# Mutating an antibody Fv against a Sphingopyxis WYL domain

A lysine projects from a loop of the target toward both antibody chains, offering its charge, its hydrocarbon stem and its backbone as points of contact. The target is a WYL domain-containing protein from Sphingopyxis sp. GW247-27LB, and the binder is an Fv. All structures and binding outcomes here are computed estimates, and none has been measured.

Target sequence: MIAFSDDTYPLRFVYRNHRGETSEREARPMKIFFGSNEYHPEKQWPMEAFDLAKGDVSVFAMRDMLDMLP

Starting Fv: VH: QVQLVQSGAEVKKPGSSVKVSCKASGGTFSKPVISWVRQAPGQGLEWMGWIIITYGYTNYAQKFQGRVIITADESSNTAYMELNSLKSEDTAVYYCAKHTRIYDLENDPKDTTVLDIWGQGTMVTVSS VL: DIVLTQTPLSLPVSLGDQASISCRSSQSVVHSNGNTLLHWYLQKPGQSPKLLIYKVSNRASGVPDRFSGSGSGTDFTLKISRVEAEDLGVYFCSQLQYGGRFTFGAGTKLELK

Modelled complex:
């Protein structure tokens, strides 16, 4: 489990959701851990992050973060 | 289902501070984000800032930066808003409101966040 | 910052009238993915605001179909086809900005003439 401080820079990345839709995302990471949830029952590395465009917490599967952007 | 219950009305003198509480109950397992919004008598709504209760991370409106402190107690699922150096123009009803996703399913690109669940409001009166 | 300008500020009506409320933004509120994060709230007398319409035209749960929203770019409209007594109150447009910041119009008071 990796925890981040509240002054961590936002990450910019291309993300693919479970329906194969890709979009450019910008999110401030808060926590990375090994586990599962109701949308991803197999164990993996979810990242909890504040999703800046959506104004709320989102959970990203790290394996679906396809490209990091500058 | 989820309810936000705020602390009671307050009467304050100019130059003092006020701290309003907002307790979330009725329990979801989400990581709640709570905004504070105020409304002066006969006026519109003014967003003040938000907090992520679980992490204590905040964002403040520029107008309130330096005067507002938003904190949380995760164990009681309670957010607090403290406004310092009160002036008569700070007389208002202060609301907390929960951020709610409309299409919160695996990062749906069509989703948005709204303020769907509001506390009952806390009247703060600043007078000499 | 994006400023939302509502007109009119007061809208006197008779029950059964059609009502139309305008919200104009100082810059486009259309996200690059085509989402327009423009919402409408109703605050009835003595109550907290309640969500009415999200993303321009989508009614929140339990909102009757006499309410409709429309618009694009910077110009948005809320219409009530037949005003009922329960519709009286103050209507606010709102938008969600980067970083989770909400902004609100000044409100339109729908009241009996």

Numbering runs sequentially along each chain, without an antibody numbering scheme. The lysine is target Lys54, met by heavy CDR-H3 and light CDR-L3. Nearby, heavy CDR-H1 and CDR-H2 cover target Met30, Phe50 and Val57. Each round mutates the running best, initially the starting Fv.

## Round 1: heavy V33T, heavy D111V, light G100T

Set against the running best, this variant is a weaker predicted binder. Originally, heavy Val33 in CDR-H1 rests on target Phe50, heavy Asp111 in CDR-H3 forms a salt bridge with target Lys54, and light Gly100 in CDR-L3 grazes the target.

The variant has no reliable pose, so its contacts are unknown. Removing the charge opposite Lys54 is one plausible cost, but the mutations cannot be separated.

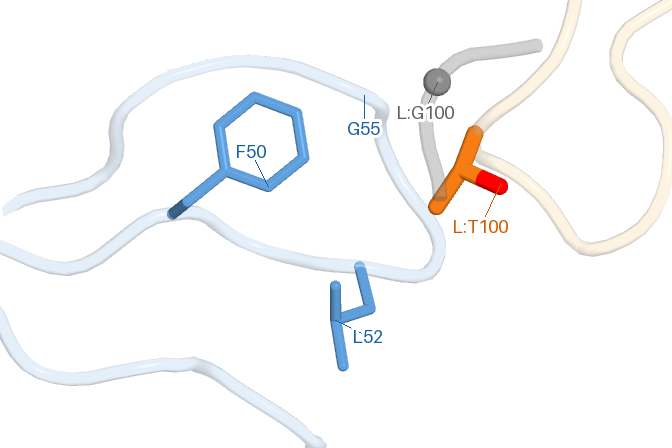
Light G100T laid onto the earlier pose near target Phe50, Leu52 and Gly55, with the old side chain gray, the new one orange and target residues blue. Here and below, any dashes link polar atoms that lie close in one sampled model; the text follows the consensus of the predictions, so the two can differ.

## Round 2: light G99I

For this binder, G99I is predicted to hinder binding. Light Gly99 in CDR-L3 makes a backbone-to-backbone hydrogen bond with target Leu52. The isoleucine variant cannot be placed with confidence. Glycine may allow a close approach or a backbone shape that a side chain disfavors.

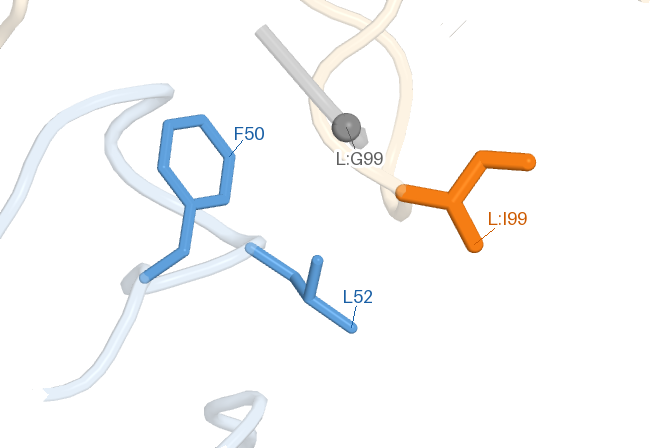
Light G99I with target Phe50 and Leu52.

## Round 3: heavy E106R, light Y98F

The computed effect of this pair is to weaken binding. Heavy Glu106 in CDR-H3 lies against target Tyr39. Light Tyr98 in CDR-L3 packs against target Glu26 and Leu52 and hydrogen-bonds to Glu26.

Phenylalanine lacks the tyrosine hydroxyl, while arginine reverses the charge at heavy 106. Either could matter, and the pose is too uncertain to say.

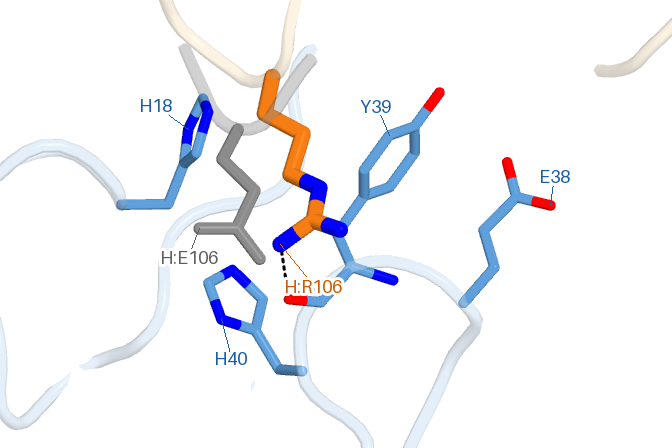
Heavy E106R with target His18, Glu38, Tyr39 and His40.

## Round 4: heavy L105A, light G100S

This variant's predicted affinity probably sinks below the running best. Heavy Leu105 only brushes target Tyr39, and light Gly100 only brushes target Phe50, Leu52 and Gly55. Such faint contacts do not explain the loss, and no dependable pose emerges. Both variants that replace Gly100 fare worse, though neither changes it alone.

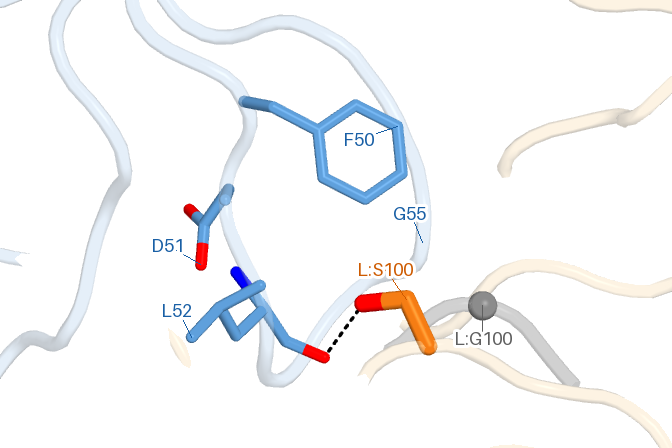
Light G100S with target Phe50, Asp51, Leu52 and Gly55.

## Round 5: light L96N

When L96N is introduced into the running best, modelled binding is weakened. Light Leu96 in CDR-L3 packs against target Lys54, and the asparagine variant's placement is unresolved. A polar amide may be a poor substitute for leucine, either at the interface or in supporting the loop.

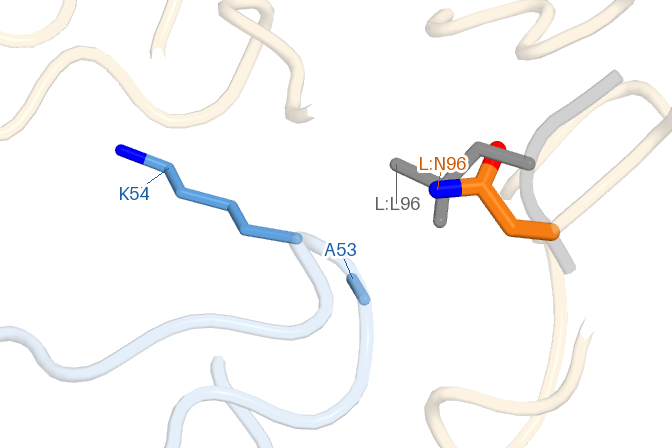
Light L96N with target Ala53 and Lys54.

## Round 6: heavy E106H, heavy N107F

This variant is predicted to be a roughly equivalent binder to the running best. Heavy Asn107 in CDR-H3 originally packs against target Tyr15 and Phe60 and hydrogen-bonds to target Arg25 and the Val59 backbone. Phe107 merely skims target Glu21 and Ser23, while heavy His106 leaves target Tyr39 and skims Glu21.

Heavy Asp108 gains a hydrogen bond to target Asn17, heavy Pro109 meets target Ser23, and light Leu96 loses its contact with target Lys54. This stretch of CDR-H3 seems able to trade one set of contacts for another. The starting Fv remains the running best.

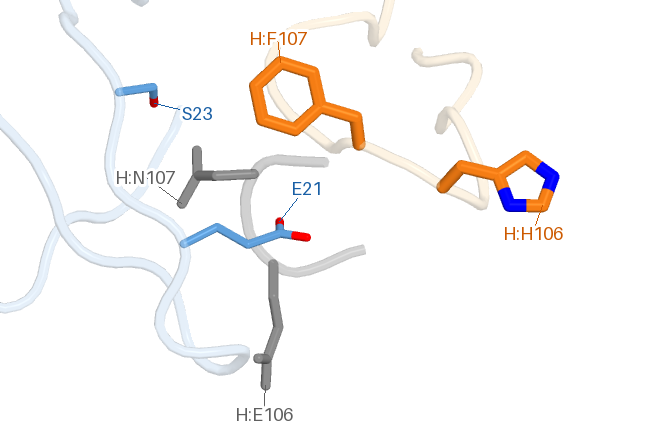
Heavy N107F and E106H near target Glu21 and Ser23, with the old binder laid onto the new pose.

## Round 7: heavy D104Q, light Y98A

Together, these mutations are predicted to hinder binding severely. Heavy Asp104 in CDR-H3 has only a glancing contact with target Tyr39, whereas light Tyr98 engages target Glu26 and Leu52. Alanine removes both ring and hydroxyl, making Y98A the likelier cause. That remains an inference from a paired change with no trustworthy pose.

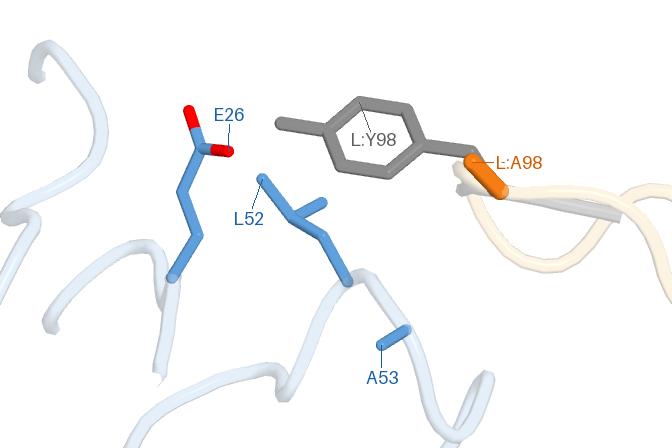
Light Y98A laid onto the earlier pose beside target Glu26, Leu52 and Ala53.

## Round 8: heavy N107S, heavy T113S, light L96P

What these mutations do to predicted binding is weaken it greatly. Heavy Thr113 in CDR-H3 hydrogen-bonds to the backbone of target Lys54, and light Leu96 packs on the same residue. The new arrangement is undetermined.

Proline could distort CDR-L3, and T113S removes a methyl group near the lysine. Losing the contacts of heavy Asn107 is a less convincing explanation, since round 6 gives them up at no net cost.

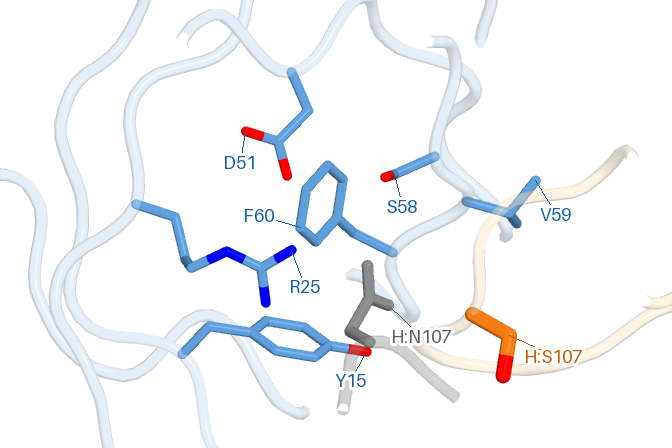
Heavy N107S with target Tyr15, Arg25, Val59 and Phe60.

## Round 9: heavy K31I, heavy Y55F, heavy Y57M

This variant's computed affinity probably rises above the running best. In CDR-H1, heavy Ile31 gives up the lysine's salt bridge to target Glu48 and packs against Glu48 and target Val57.

In CDR-H2, heavy Phe55 loses the tyrosine's hydrogen bond to Glu48, stays on target Met30 and Lys31, and adds target Phe4, Ser5 and Asp6. Heavy Tyr57 had occupied that N-terminal segment, bonding to the Phe4 backbone; Met57 instead lies against target Arg28 and Phe50. Elsewhere, heavy Thr113 gains packing on target Asp56, and light Leu96 loses its contact with target Lys54.

The patch appears to favor nonpolar packing over the polar bonds given up, though no single mutation can be credited. All three are carried forward.

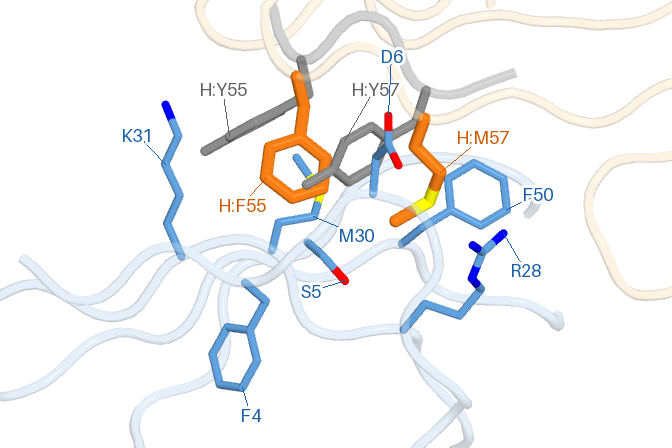
Heavy Y55F and Y57M with target Phe4, Ser5, Asp6, Arg28, Met30, Lys31 and Phe50.

## Round 10: heavy T113Q

With T113Q in the running best, predicted binding is sharply weakened. Heavy Thr113 bonds to the target Lys54 backbone and packs against target Asp56. The glutamine variant yields no credible pose. Glutamine can also donate hydrogen bonds, but it is probably too long for a spot so close to the target's main chain.

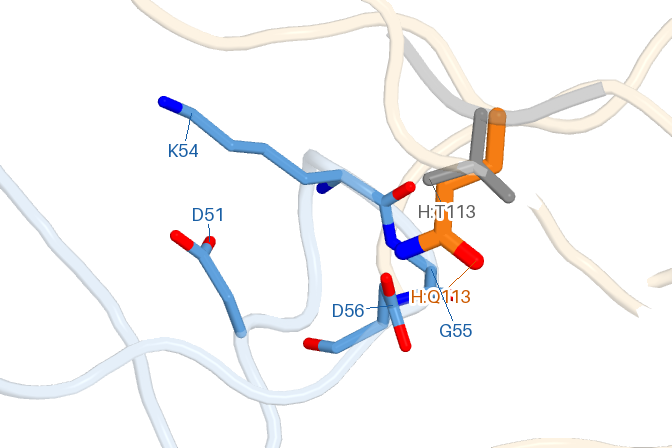
Heavy T113Q laid onto the earlier pose near target Asp51, Lys54, Gly55 and Asp56.

## Round 11: heavy T54S, heavy D108E

Compared with the running best, this variant is a stronger predicted binder. Heavy 54 in CDR-H2 hardly reaches target Lys31 with either side chain. In CDR-H3, heavy Asp108 forms a salt bridge with target Arg19; Glu108 instead pairs with target Arg25 and Lys54, keeping the backbone hydrogen bond to Lys54.

Heavy Thr58 gains a backbone hydrogen bond to target Arg28, while heavy Asn107 loses packing on target Arg25 and Phe60. Glutamate's longer reach is a plausible source of the gain, but it is not tested alone. Both mutations are kept.

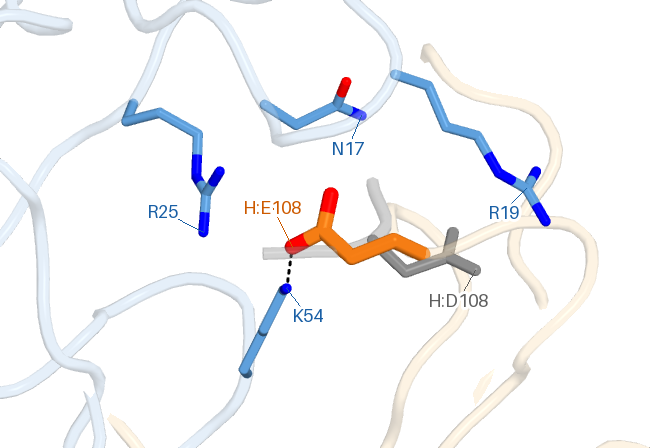
Heavy D108E with target Asn17, Arg19, Arg25 and Lys54.

## Round 12: heavy P109D

P109D is predicted to help binding. Heavy Pro109 in CDR-H3 now scarcely touches target Lys54. Asp109 makes a hydrogen bond to target Ser23, and neighboring heavy Glu108 gains packing on target Asn17. The new polar contact, perhaps aided by a freer backbone, likely accounts for the gain. This variant becomes the running best.

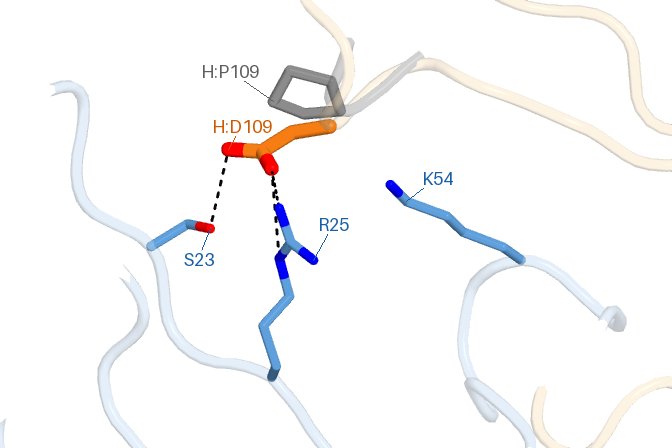
Heavy P109D with target Ser23, Arg25 and Lys54.

## Round 13: heavy F55Y, heavy G56A, light G99N

The computed effect of these mutations is a large loss of binding. Heavy Phe55 spans target Phe4 to Asp6, Met30 and Lys31; heavy Gly56 just reaches target Asp6; and light Gly99 bonds to the target Leu52 backbone. The variant settles into no convincing pose.

Replacing two glycines could strain both loops, and round 2 already shows that light 99 is sensitive. The restored tyrosine hydroxyl cannot be judged separately.

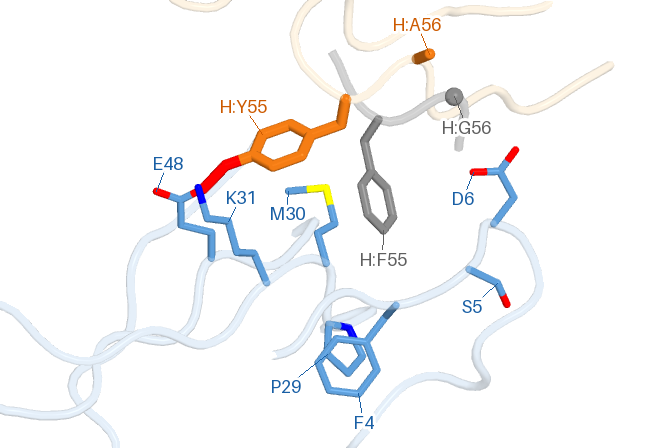
Heavy F55Y and G56A with target Phe4, Ser5, Asp6, Met30, Lys31 and Glu48.

## Round 14: heavy I31R, heavy D111S, heavy T113S

This variant's predicted affinity probably falls far below the running best. Heavy Arg31 retains the isoleucine's packing and forms a salt bridge with target Glu48, but brings positive charge close to target Lys31. Heavy Ser111 loses the aspartate's salt bridge and packing with target Lys54. Heavy Ser113 still bonds to the Lys54 backbone and adds a bond to that of target Gly55.

Heavy Glu108 also loses its contacts with target Asn17 and Arg25. The lost salt bridges and the nearby like charge plausibly outweigh the new bonds.

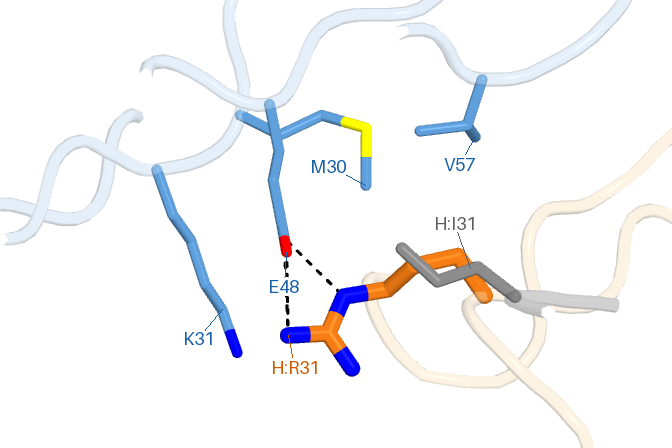
Heavy I31R with target Met30, Lys31, Glu48 and Val57.

## Round 15: heavy E106D, heavy N107L, light G99A

When these mutations enter the running best, modelled binding is greatly weakened. Heavy 106 keeps the backbone hydrogen bond it now makes to target Arg19, and heavy 107 has no stable target contact before or after. Light Ala99, however, loses glycine's backbone bond to target Leu52.

Also lost are the hydrogen bonds from heavy Leu105 to target Arg19 and heavy Asp109 to target Ser23, along with the packing of light Tyr98 on target Ala53. Even a methyl at light 99 may be disruptive, although the heavy mutations could contribute.

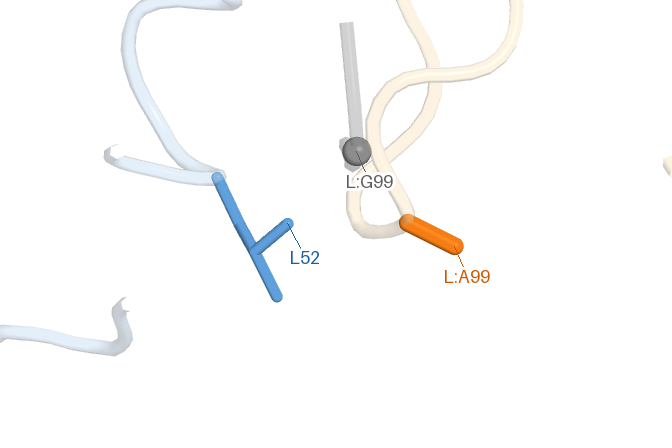
Light G99A with target Leu52.

## Round 16: heavy F55R

Against the running best, the F55R variant is a much weaker predicted binder. Heavy Arg55 stays on target Met30 and forms a salt bridge with target Glu48. It gives up the ring's packing on target Phe4, Ser5, Asp6 and Lys31, and places its charge near Lys31.

Heavy Met57 gains contact with target Met30, while heavy Leu105 loses its bond to target Arg19. Pairing with Glu48 apparently cannot repay the lost packing and likely repulsion.

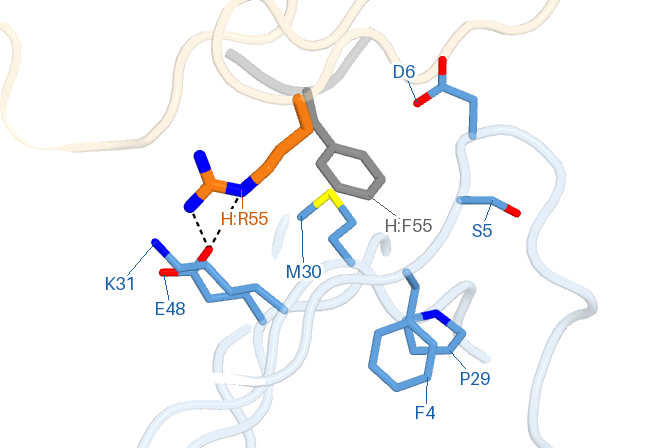
Heavy F55R with target Phe4, Ser5, Asp6, Met30, Lys31 and Glu48.

## The final design

The overall best is the round 12 variant, carrying heavy K31I, T54S, Y55F, Y57M, D108E and P109D with an unchanged light chain. It is predicted to bind far better than the starting Fv, and its modelled interface is moderately confident.

Final Fv: VH: QVQLVQSGAEVKKPGSSVKVSCKASGGTFSIPVISWVRQAPGQGLEWMGWIIISFGMTNYAQKFQGRVIITADESSNTAYMELNSLKSEDTAVYYCAKHTRIYDLENEDKDTTVLDIWGQGTMVTVSS VL: DIVLTQTPLSLPVSLGDQASISCRSSQSVVHSNGNTLLHWYLQKPGQSPKLLIYKVSNRASGVPDRFSGSGSGTDFTLKISRVEAEDLGVYFCSQLQYGGRFTFGAGTKLELK

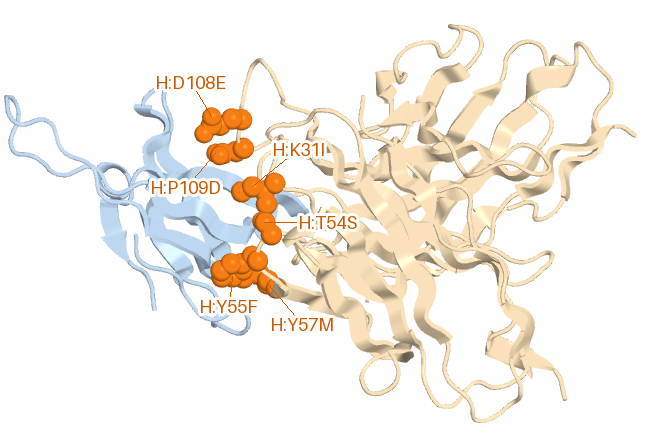
The final complex, with the target pale blue, the binder pale orange and side chains that differ from the start as orange spheres.

## What this target wants from a binder

Around target Met30, Phe50 and Val57, the predictions favor nonpolar side chains: heavy Ile31, Phe55 and Met57 alongside the original Val33, Trp50 and Ile52. They disfavor arginine at heavy 55, and possibly at 31, where reaching target Glu48 also means approaching target Lys31.

On the side of target Lys54, they favor acidic CDR-H3 residues. Heavy Asp111 pairs with Lys54, Glu108 with target Arg25, and Asp109 hydrogen-bonds to target Ser23. Short, hydroxyl-bearing Thr113 suits the Lys54 backbone, where glutamine does poorly. Heavy His99 and Arg101, never mutated, hold the target strand from Gly55 to Ser58.

In light CDR-L3, the predictions favor keeping Leu96, Tyr98 against target Glu26 and Leu52, and Gly99 at the Leu52 backbone, with weaker evidence for Gly100. Every variant that alters one of these is predicted to bind less well, and the clearest changes to avoid are a polar amide at light 96 and added bulk at light 99.